# An antibody Fv against a bacterial metallopeptidase family protein

The surface covered on this target, a bacterial metallopeptidase family protein, was a patchwork of strands, helices and loops that mixed hydrophobic and charged side chains. The binder was an antibody Fv.

Target sequence: MVKSRAKENGMPTRLRLNAAEFDGVVAQAIERLPEEIRGYLDNMMIAVRNRPSRSMLREVGLNKGDTLLGLFQGVPLVHRSVTAPPLYPDTIYLFQEPLEEVCNTIEELEEQIEITLVHEVAHFVGMTEERLTELGYG

Starting binder: VH: EVQLVESGGGVVQPGRSLRLSCAASEFNFSTYFMHWVRQAPGKGLEWVALISKNGKVKYYADSVKGRFTISRDNSKNTLYLQMNSLRAEDTAVYYCARFGLISSGGSGSGMVWGQGTTVTVSS VL: EIVMTQSPAFMSATPGDKVNISCKASQDIDDFLNWYQQKPGEAAIFIIQEDGKAGPGISPRFSGSGYGTDFTLTINNIESEDAAYYFCLQLFMYPWTFGGGTKVEIK

The predicted pose of the binder on its target:
């Protein structure tokens, strides 16, 4: 069995990062976020998975052949209840393999992660499309 | 390389208090959720608490809820655990742990641990 | 609280063996389960991803399987450096809970 380095050489053209490299790109993408958006992430967990699970795809109404770049798991702020506290920290999942598949360079990956994070935060806070456009993500 | 160095452990009597510290270096401390995990002598690991990046969200294991307080000072790159009303069953090695951008280790960024500090609660 | 029951607590293996370690959750946790390895005097390290693959830097001899309540860590072609204490951890809901651990010794 050939190790991951040999597999990378045998499958040219696809962006592939190890865990530390991917985390570094995520950190850079977070630093590029508008301060308002970045502020919401202070109390959210950001988790990386290789691909969405089957139940994650079903939860958002997608099939096995579909994929996701990111997913917010939690209760949006506008629906939050003080009498029904969450069972876990609000979490944004980033899906590394789907993200790498749509990008050719580290720069593209950083930008795509930035866009993904903004849209997942927008879902969390119930942000309007108008507000997203004002922030440059419309 | 990431470093987490716990301190403040010691021998204390039941009912007393102790404050643990964890000095973090070689990474951007303020961008990660931080955790405490403990291991009693001859026992398995137990997750104790977590704190969000800005410290506003905190979660605790039932065994310590109401007695322990997790906190952080991002300007000093330091994580704390205030342990009040200590009991014999709190005797353990306490580990500071980093989760943050990746809490479940999908691409290999799993939990990073310190070397631990020992707390012994006995009369 | 979700109880994680891990078995066996101890096993002895011969180099080249295939070893299985079981974790059973007291309720459905989807695939929210991680496996960790801890050698004496060292911090634990993450070894198995949610999709059951060995993590980066981890030998592909390690794999995980399971969904829902029954999970298995498999070590193929076990080697002497695999002697360690192995834990599962559920991340489905708080409090996060560990299995009791399995000490693996190599003969």
């Amino acid at each position: 069995m050939v190790k991951s380095r040999a597999k990378e050489n045998g499958m040219p053209t696809r962006l592939r990062l190890n865990a530390a490299e991917f985390d570094g790109v995520v950190a850079q993408a977070i630093e590029r976020l508008p301060e308002e958006i970045r502020g919401y992430l202070d109390n959210m967990m950001i988790a990386v998975r290789n691909r969405p699970s089957r139940s994650m795809l079903r939860e958002v109404g997608l099939n096995k052949g579909d994929t996701l770049l990111g997913l917010f798991q939690g209760v949006p702020l506008v629906h939050r209840s003080v009498t029904a506290p969450p069972l876990y920290p609000d979490t944004i999942y980033l899906f590394q393999e789907p993200l790498e598949e749509v990008c050719n360079t580290i720069e593209e990956l950083e930008e795509q992660i930035e866009i993904t994070l903004v849209h997942e935060v927008a879902h969390f806070v119930g942000m309007t499309e108008e507000r997203l456009t004002e922030l440059g993500y419309g | 390389e990431v470093q987490l160095v716990e301190s403040g452990g010691g021998v204390v009597q039941p009912g007393r208090s102790l404050r643990l510290s964890c000095a973090a270096s070689e990474f951007n401390f303020s961008t990660y959720f931080m955790h405490w995990v403990r291991q009693a002598p001859g026992k398995g690991l137990e997750w104790v608490a977590l704190i969000s990046k800005n410290g506003k969200v905190k979660y605790y294991a039932d065994s310590v809820k109401g007695r322990f307080t997790i906190s952080r000072d991002n300007s000093k790159n330091t994580l704390y655990l205030q342990m009040n009303s200590l009991r014999a069953e709190d005797t353990a090695v306490y580990y500071c742990a980093r989760f943050g951008l990746i809490s479940s280790g999908g691409s290999g960024s799993g939990m990073v641990w310190g070397q631990g500090t020992t707390v012994t609660v006995s009369s | 609280e979700i109880v994680m029951t891990q078995s066996p607590a101890f096993m002895s293996a011969t180099p080249g063996d295939k070893v299985n370690i079981s974790c059973k959750a007291s309720q459905d946790i989807d695939d929210f389960l991680n496996w960790y390895q801890q050698k004496p005097g060292e911090a634990a390290i993450f070894i198995i991803q949610e999709d059951g693959k060995a993590g980066p830097g981890i030998s592909p001899r390690f794999s995980g399987s399971g969904y829902g309540t029954d999970f298995t860590l498999t070590i193929n072609n076990i080697e002497s450096e695999d002697a360690a204490y192995y834990f599962c951890l559920q991340l489905f809901m708080y409090p996060w809970t560990f299995g009791g651990g399995t000490k693996v010794e190599i003969k």

Binder residues carry the label HC (heavy chain) or LC (light chain) and are numbered sequentially along each chain; unlabelled residues belong to the target. All structures and binding outcomes were computer predictions, and none was measured. Each variant was made from the incumbent, the best design so far, and compared with it.

## 1. HC Ile102→Arg

The HC Ile102→Arg mutant was predicted to bind far more avidly than the starting design. At this CDR-H3 position, isoleucine had merely rested against Asp23. Arginine formed a salt bridge with that helical aspartate, hydrogen-bonded to Gln96 and packed on Ala19 and Val48, while HC Leu101 gained a backbone hydrogen bond to Val48. A long, cationic side chain apparently suited the acidic site, and the variant became the incumbent.

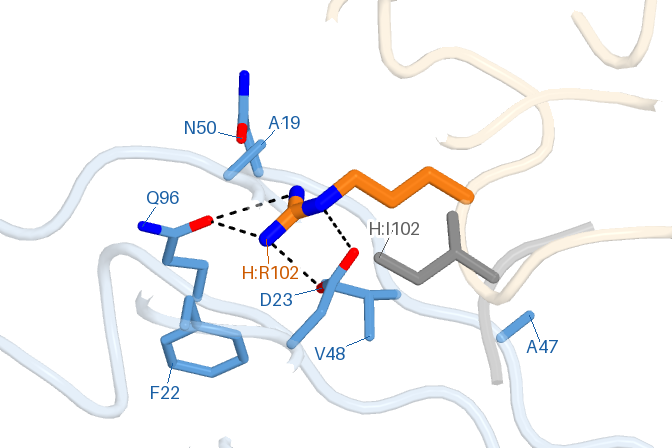
HC Ile102→Arg near Ala19, Asp23, Val48 and Gln96, with the old side chain gray, the new one orange and target residues blue. The close-ups each come from a single predicted structure, whose polar contacts are dashed; the text counts only contacts that most of the models share.

## 2. HC Arg102→Val

With HC Arg102→Val, the binder was expected to engage the target far less readily. Valine still touched Asp23 and Val48 but lost Ala19, the salt bridge and the bond to Gln96. Hydrophobic contact seemed a poor substitute for these polar interactions, and arginine stayed.

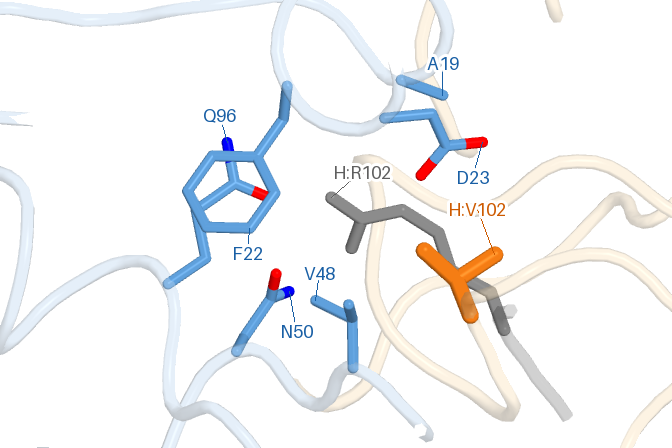
HC Arg102→Val beside Ala19, Asp23, Val48 and Gln96.

## 3. HC Arg102→Phe

HC Arg102→Phe likely made a looser binder than the incumbent. The ring packed on Asp23, Val26, Ile30 and Ile46, while HC Leu101 lost its hold on Asp23 and Val26. The new hydrophobic contacts may explain why the penalty was smaller than with valine, but they did not replace arginine's polar bonds. The mutation was dropped.

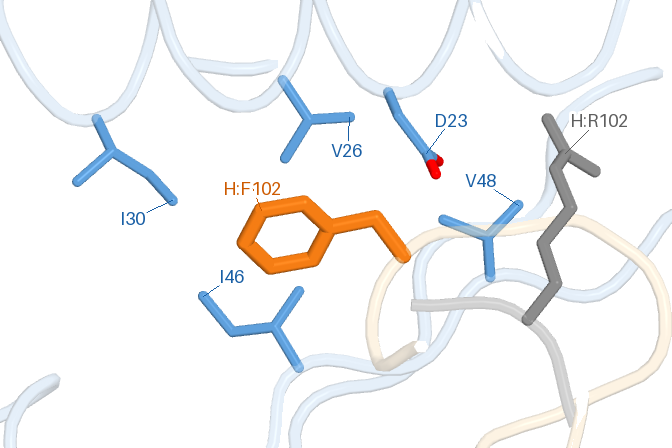
HC Arg102→Phe near Asp23, Val26, Ile30 and Ile46, with the old binder laid onto the new pose.

## 4. HC Tyr59→Met

Modelled next was HC Tyr59→Met, which appeared to leave binding essentially unaffected. In CDR-H2, tyrosine had lain against Pro86, Tyr88 and Pro89; methionine kept Tyr88 and Pro89. A flexible nonpolar chain seemed to serve this target loop about as well as a ring, and tyrosine was retained.

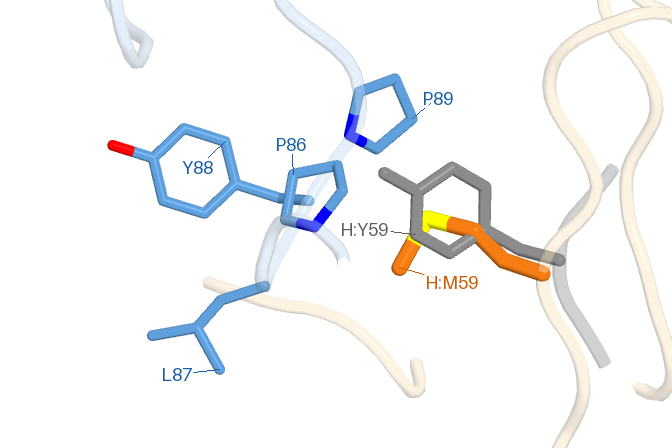
HC Tyr59→Met against the loop from Pro86 to Pro89.

## 5. HC Phe99→Gln

The computed effect of HC Phe99→Gln was favorable for binding. Phenylalanine in CDR-H3 had made no steady target contact, whereas glutamine packed on Met45. Elsewhere, LC Phe32 and LC Glu50 gained contacts with Arg49, although LC Tyr94 lost its backbone bond to Leu87. The slimmer side chain may have let the Fv settle against the strand. This variant became the incumbent.

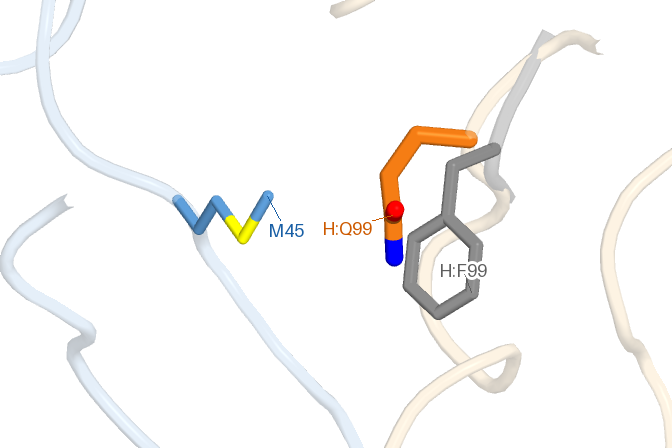
HC Phe99→Gln beside Met45.

## 6. HC Leu101→Arg

For the HC Leu101→Arg variant, the predicted strength of binding shrank. Leucine in CDR-H3 had packed on Asp23, Val26, Ile46 and Val48; arginine preserved only the backbone bond to Val48, and HC Arg102 lost its packing on Asp23. This largely hydrophobic patch between helix and strand probably accommodated a charge poorly, so leucine stayed.

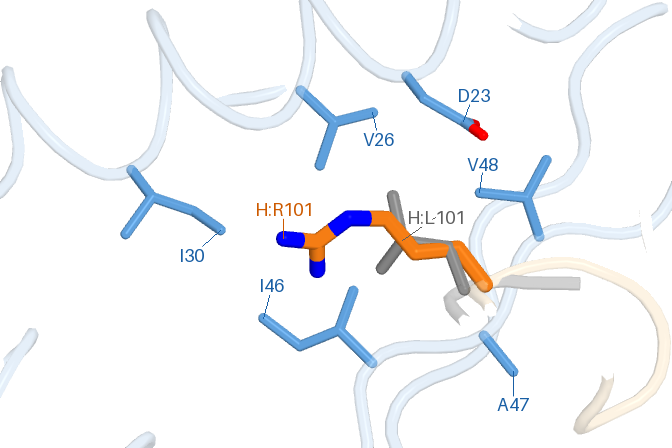
HC Leu101→Arg among Asp23, Val26, Ile46 and Val48.

## 7. HC Ser107→Gln and LC Tyr94→Leu

The double mutant HC Ser107→Gln, LC Tyr94→Leu was expected to bind much as the incumbent did. Serine in CDR-H3 had only grazed Val48, and glutamine found no steady partner. In CDR-L3, leucine extended tyrosine's contact with Pro89 to Leu87 and Tyr88. Losses elsewhere, at Val48 and Arg49, may have offset this, and the pair was set aside.

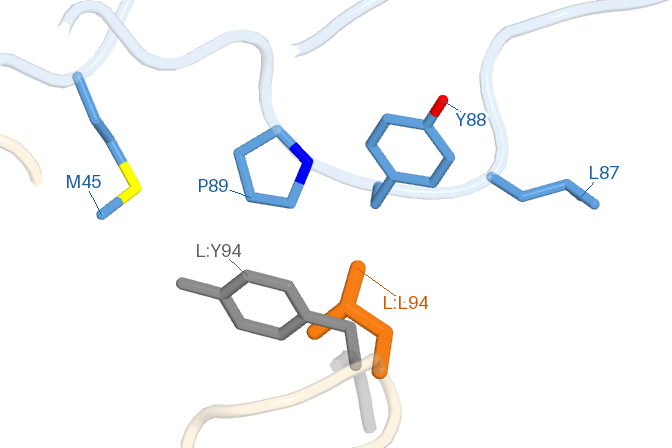
LC Tyr94→Leu in the double mutant, near Met45, Leu87, Tyr88 and Pro89.

## 8. LC Tyr94→Leu

Carrying LC Tyr94→Leu alone, the modelled binder engaged the target about as before. Leucine again spread across Leu87, Tyr88 and Pro89, and packing on Val48 and Arg49 again slipped elsewhere. Tyrosine was kept. The similar outcome also suggested that HC Ser107→Gln had mattered little in the pair.

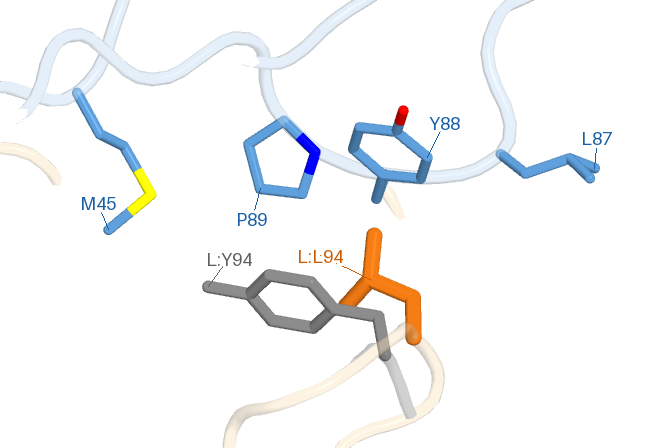
LC Tyr94→Leu alone, near Met45, Leu87, Tyr88 and Pro89.

## 9. LC Leu91→Gln

LC Leu91→Gln likely made the binder neither tighter nor looser. Neither side chain at this CDR-L3 position touched the target steadily, which probably explained the indifference. A new hydrogen bond from framework LC Tyr67 to the backbone of Arg54 brought no evident benefit, and the incumbent stood.

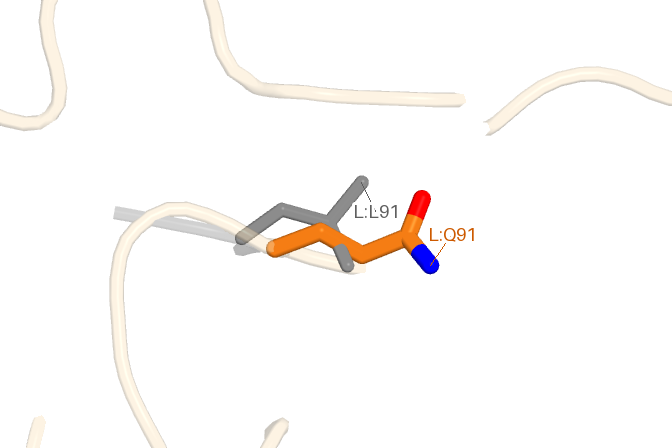
LC Leu91→Gln, with no target residue close enough to be drawn.

## 10. HC Lys56→Leu

When HC Lys56→Leu was modelled, binding appeared practically unchanged. Both residues only brushed Asn43 from CDR-H2, so the charge seemed to contribute little at this edge of the interface. Lysine remained.

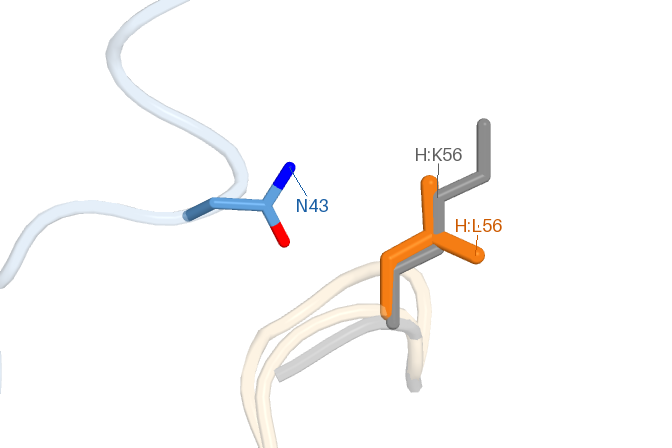
HC Lys56→Leu near Asn43.

## 11. HC Arg102→Ala

HC Arg102→Ala had a strongly unfavorable computed effect on binding. Alanine touched only Asp23, without the salt bridge or the bond to Gln96. The pose shifted, and HC Leu101 lost both its packing and its backbone bond at Val48. Arginine, which was retained, thus appeared to anchor its neighbor as well.

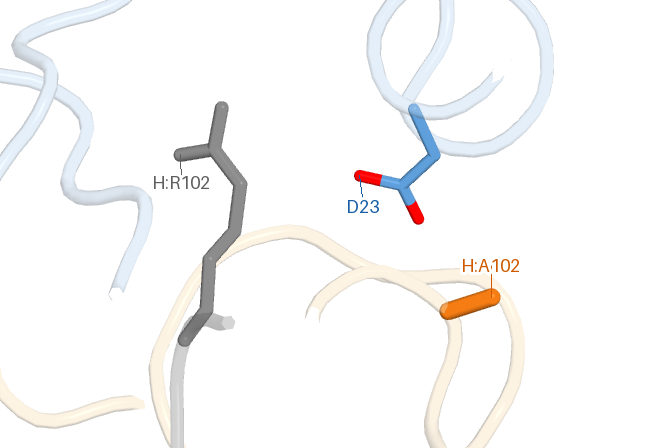
HC Arg102→Ala beside Asp23, with the old binder laid onto the new pose.

## 12. LC Phe32→Leu

For the LC Phe32→Leu variant, the predicted strength of binding persisted. The CDR-L1 ring had packed on Arg49, Met56 and Tyr93, whereas leucine reached only Arg49. Either the lost contacts were worth little, or new ones from LC Asp30 to Ser53 and LC Tyr67 to Arg54 compensated. The mutation was not adopted.

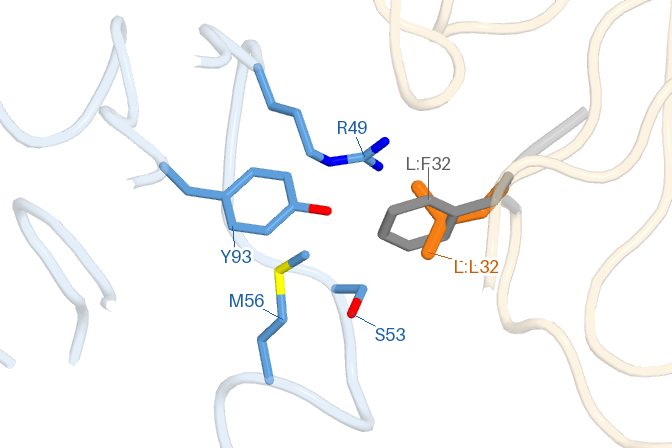
LC Phe32→Leu near Arg49, Ser53, Met56 and Tyr93.

## 13. HC Ser52→Ala

The HC Ser52→Ala mutant was expected to bind about as avidly as the incumbent. Alanine kept this CDR-H2 position packed on Asn43 but gave up serine's hydrogen bond. That bond may have added little, as is common when water can replace a polar partner. Serine stayed.

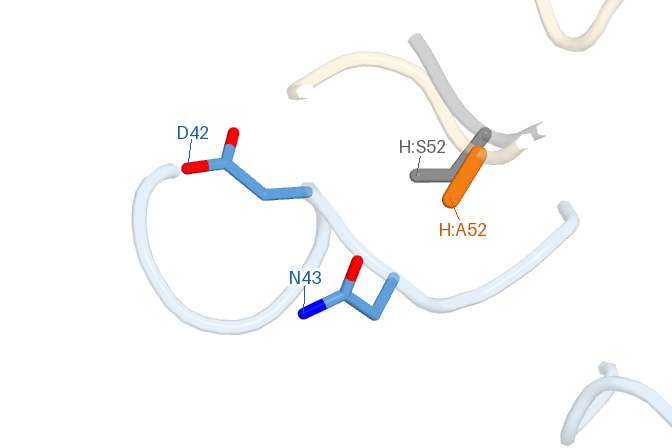
HC Ser52→Ala beside Asp42 and Asn43.

## 14. HC Val57→Lys and HC Ser107→Gln

With HC Val57→Lys and HC Ser107→Gln, the binder was predicted to engage the target more readily. Lysine in CDR-H2 packed on Asn43 as valine had, and glutamine lost serine's glancing contact with Val48. Elsewhere, LC Asp30 gained packing on Ser53 and Ser55 and LC Tyr67 bonded to the Arg54 backbone, while backbone bonds to Tyr88 and Arg51 disappeared. These contacts did not clearly explain the gain, and neither mutation had been tried alone. Both were carried forward.

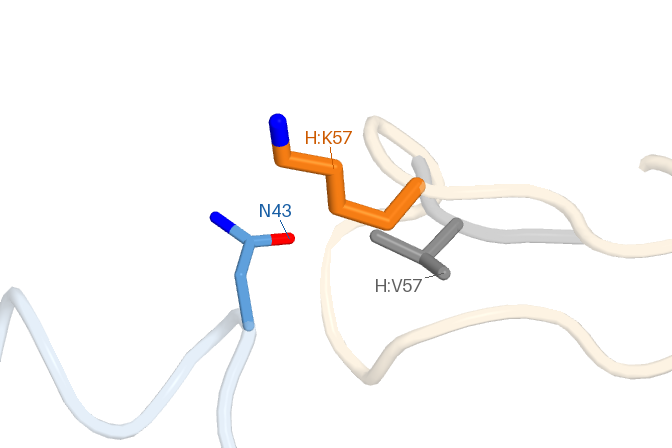
HC Val57→Lys in the double mutant, beside Asn43.

## What the predictions favored

The best design combined HC Val57→Lys, HC Phe99→Gln, HC Ile102→Arg and HC Ser107→Gln. It was predicted to bind far better than the starting Fv, with a confidently modelled interface.

Final binder: VH: EVQLVESGGGVVQPGRSLRLSCAASEFNFSTYFMHWVRQAPGKGLEWVALISKNGKKKYYADSVKGRFTISRDNSKNTLYLQMNSLRAEDTAVYYCARQGLRSSGGQGSGMVWGQGTTVTVSS VL: EIVMTQSPAFMSATPGDKVNISCKASQDIDDFLNWYQQKPGEAAIFIIQEDGKAGPGISPRFSGSGYGTDFTLTINNIESEDAAYYFCLQLFMYPWTFGGGTKVEIK

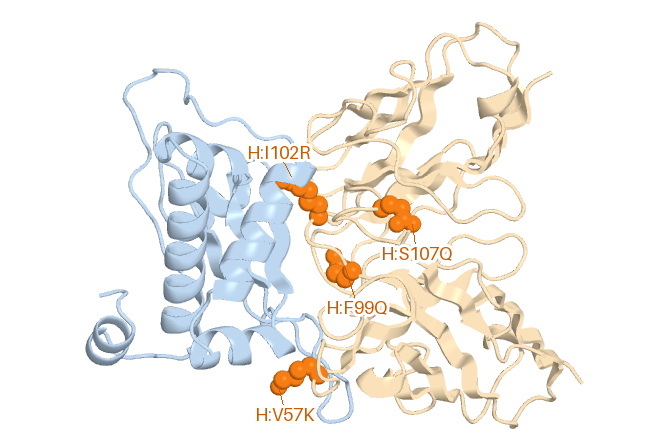
The final complex, with the target pale blue, the binder pale orange and side chains that differ from the start as orange spheres.

The predictions favored an interface built on CDR-H3: a long cation at HC 102 to pair with Asp23 and reach Gln96, and a hydrophobic residue at HC 101 to cover Val26, Ile46 and Val48. Glutamine was preferred to phenylalanine at HC 99, beside Met45, and HC Lys57 and HC Gln107 helped as a pair.

Around this core, HC Phe33 covered Asn43 to Met45, and LC Asp31 and LC Glu50 formed salt bridges with Arg49, though none of these was varied. The Tyr88–Pro89 loop accepted aromatic or aliphatic partners, and the substitutions at HC 52, HC 56, LC 32 and LC 91 made little difference. The changes to avoid were replacing HC Arg102 with a nonpolar residue, small or large, and putting arginine into the hydrophobic site at HC 101.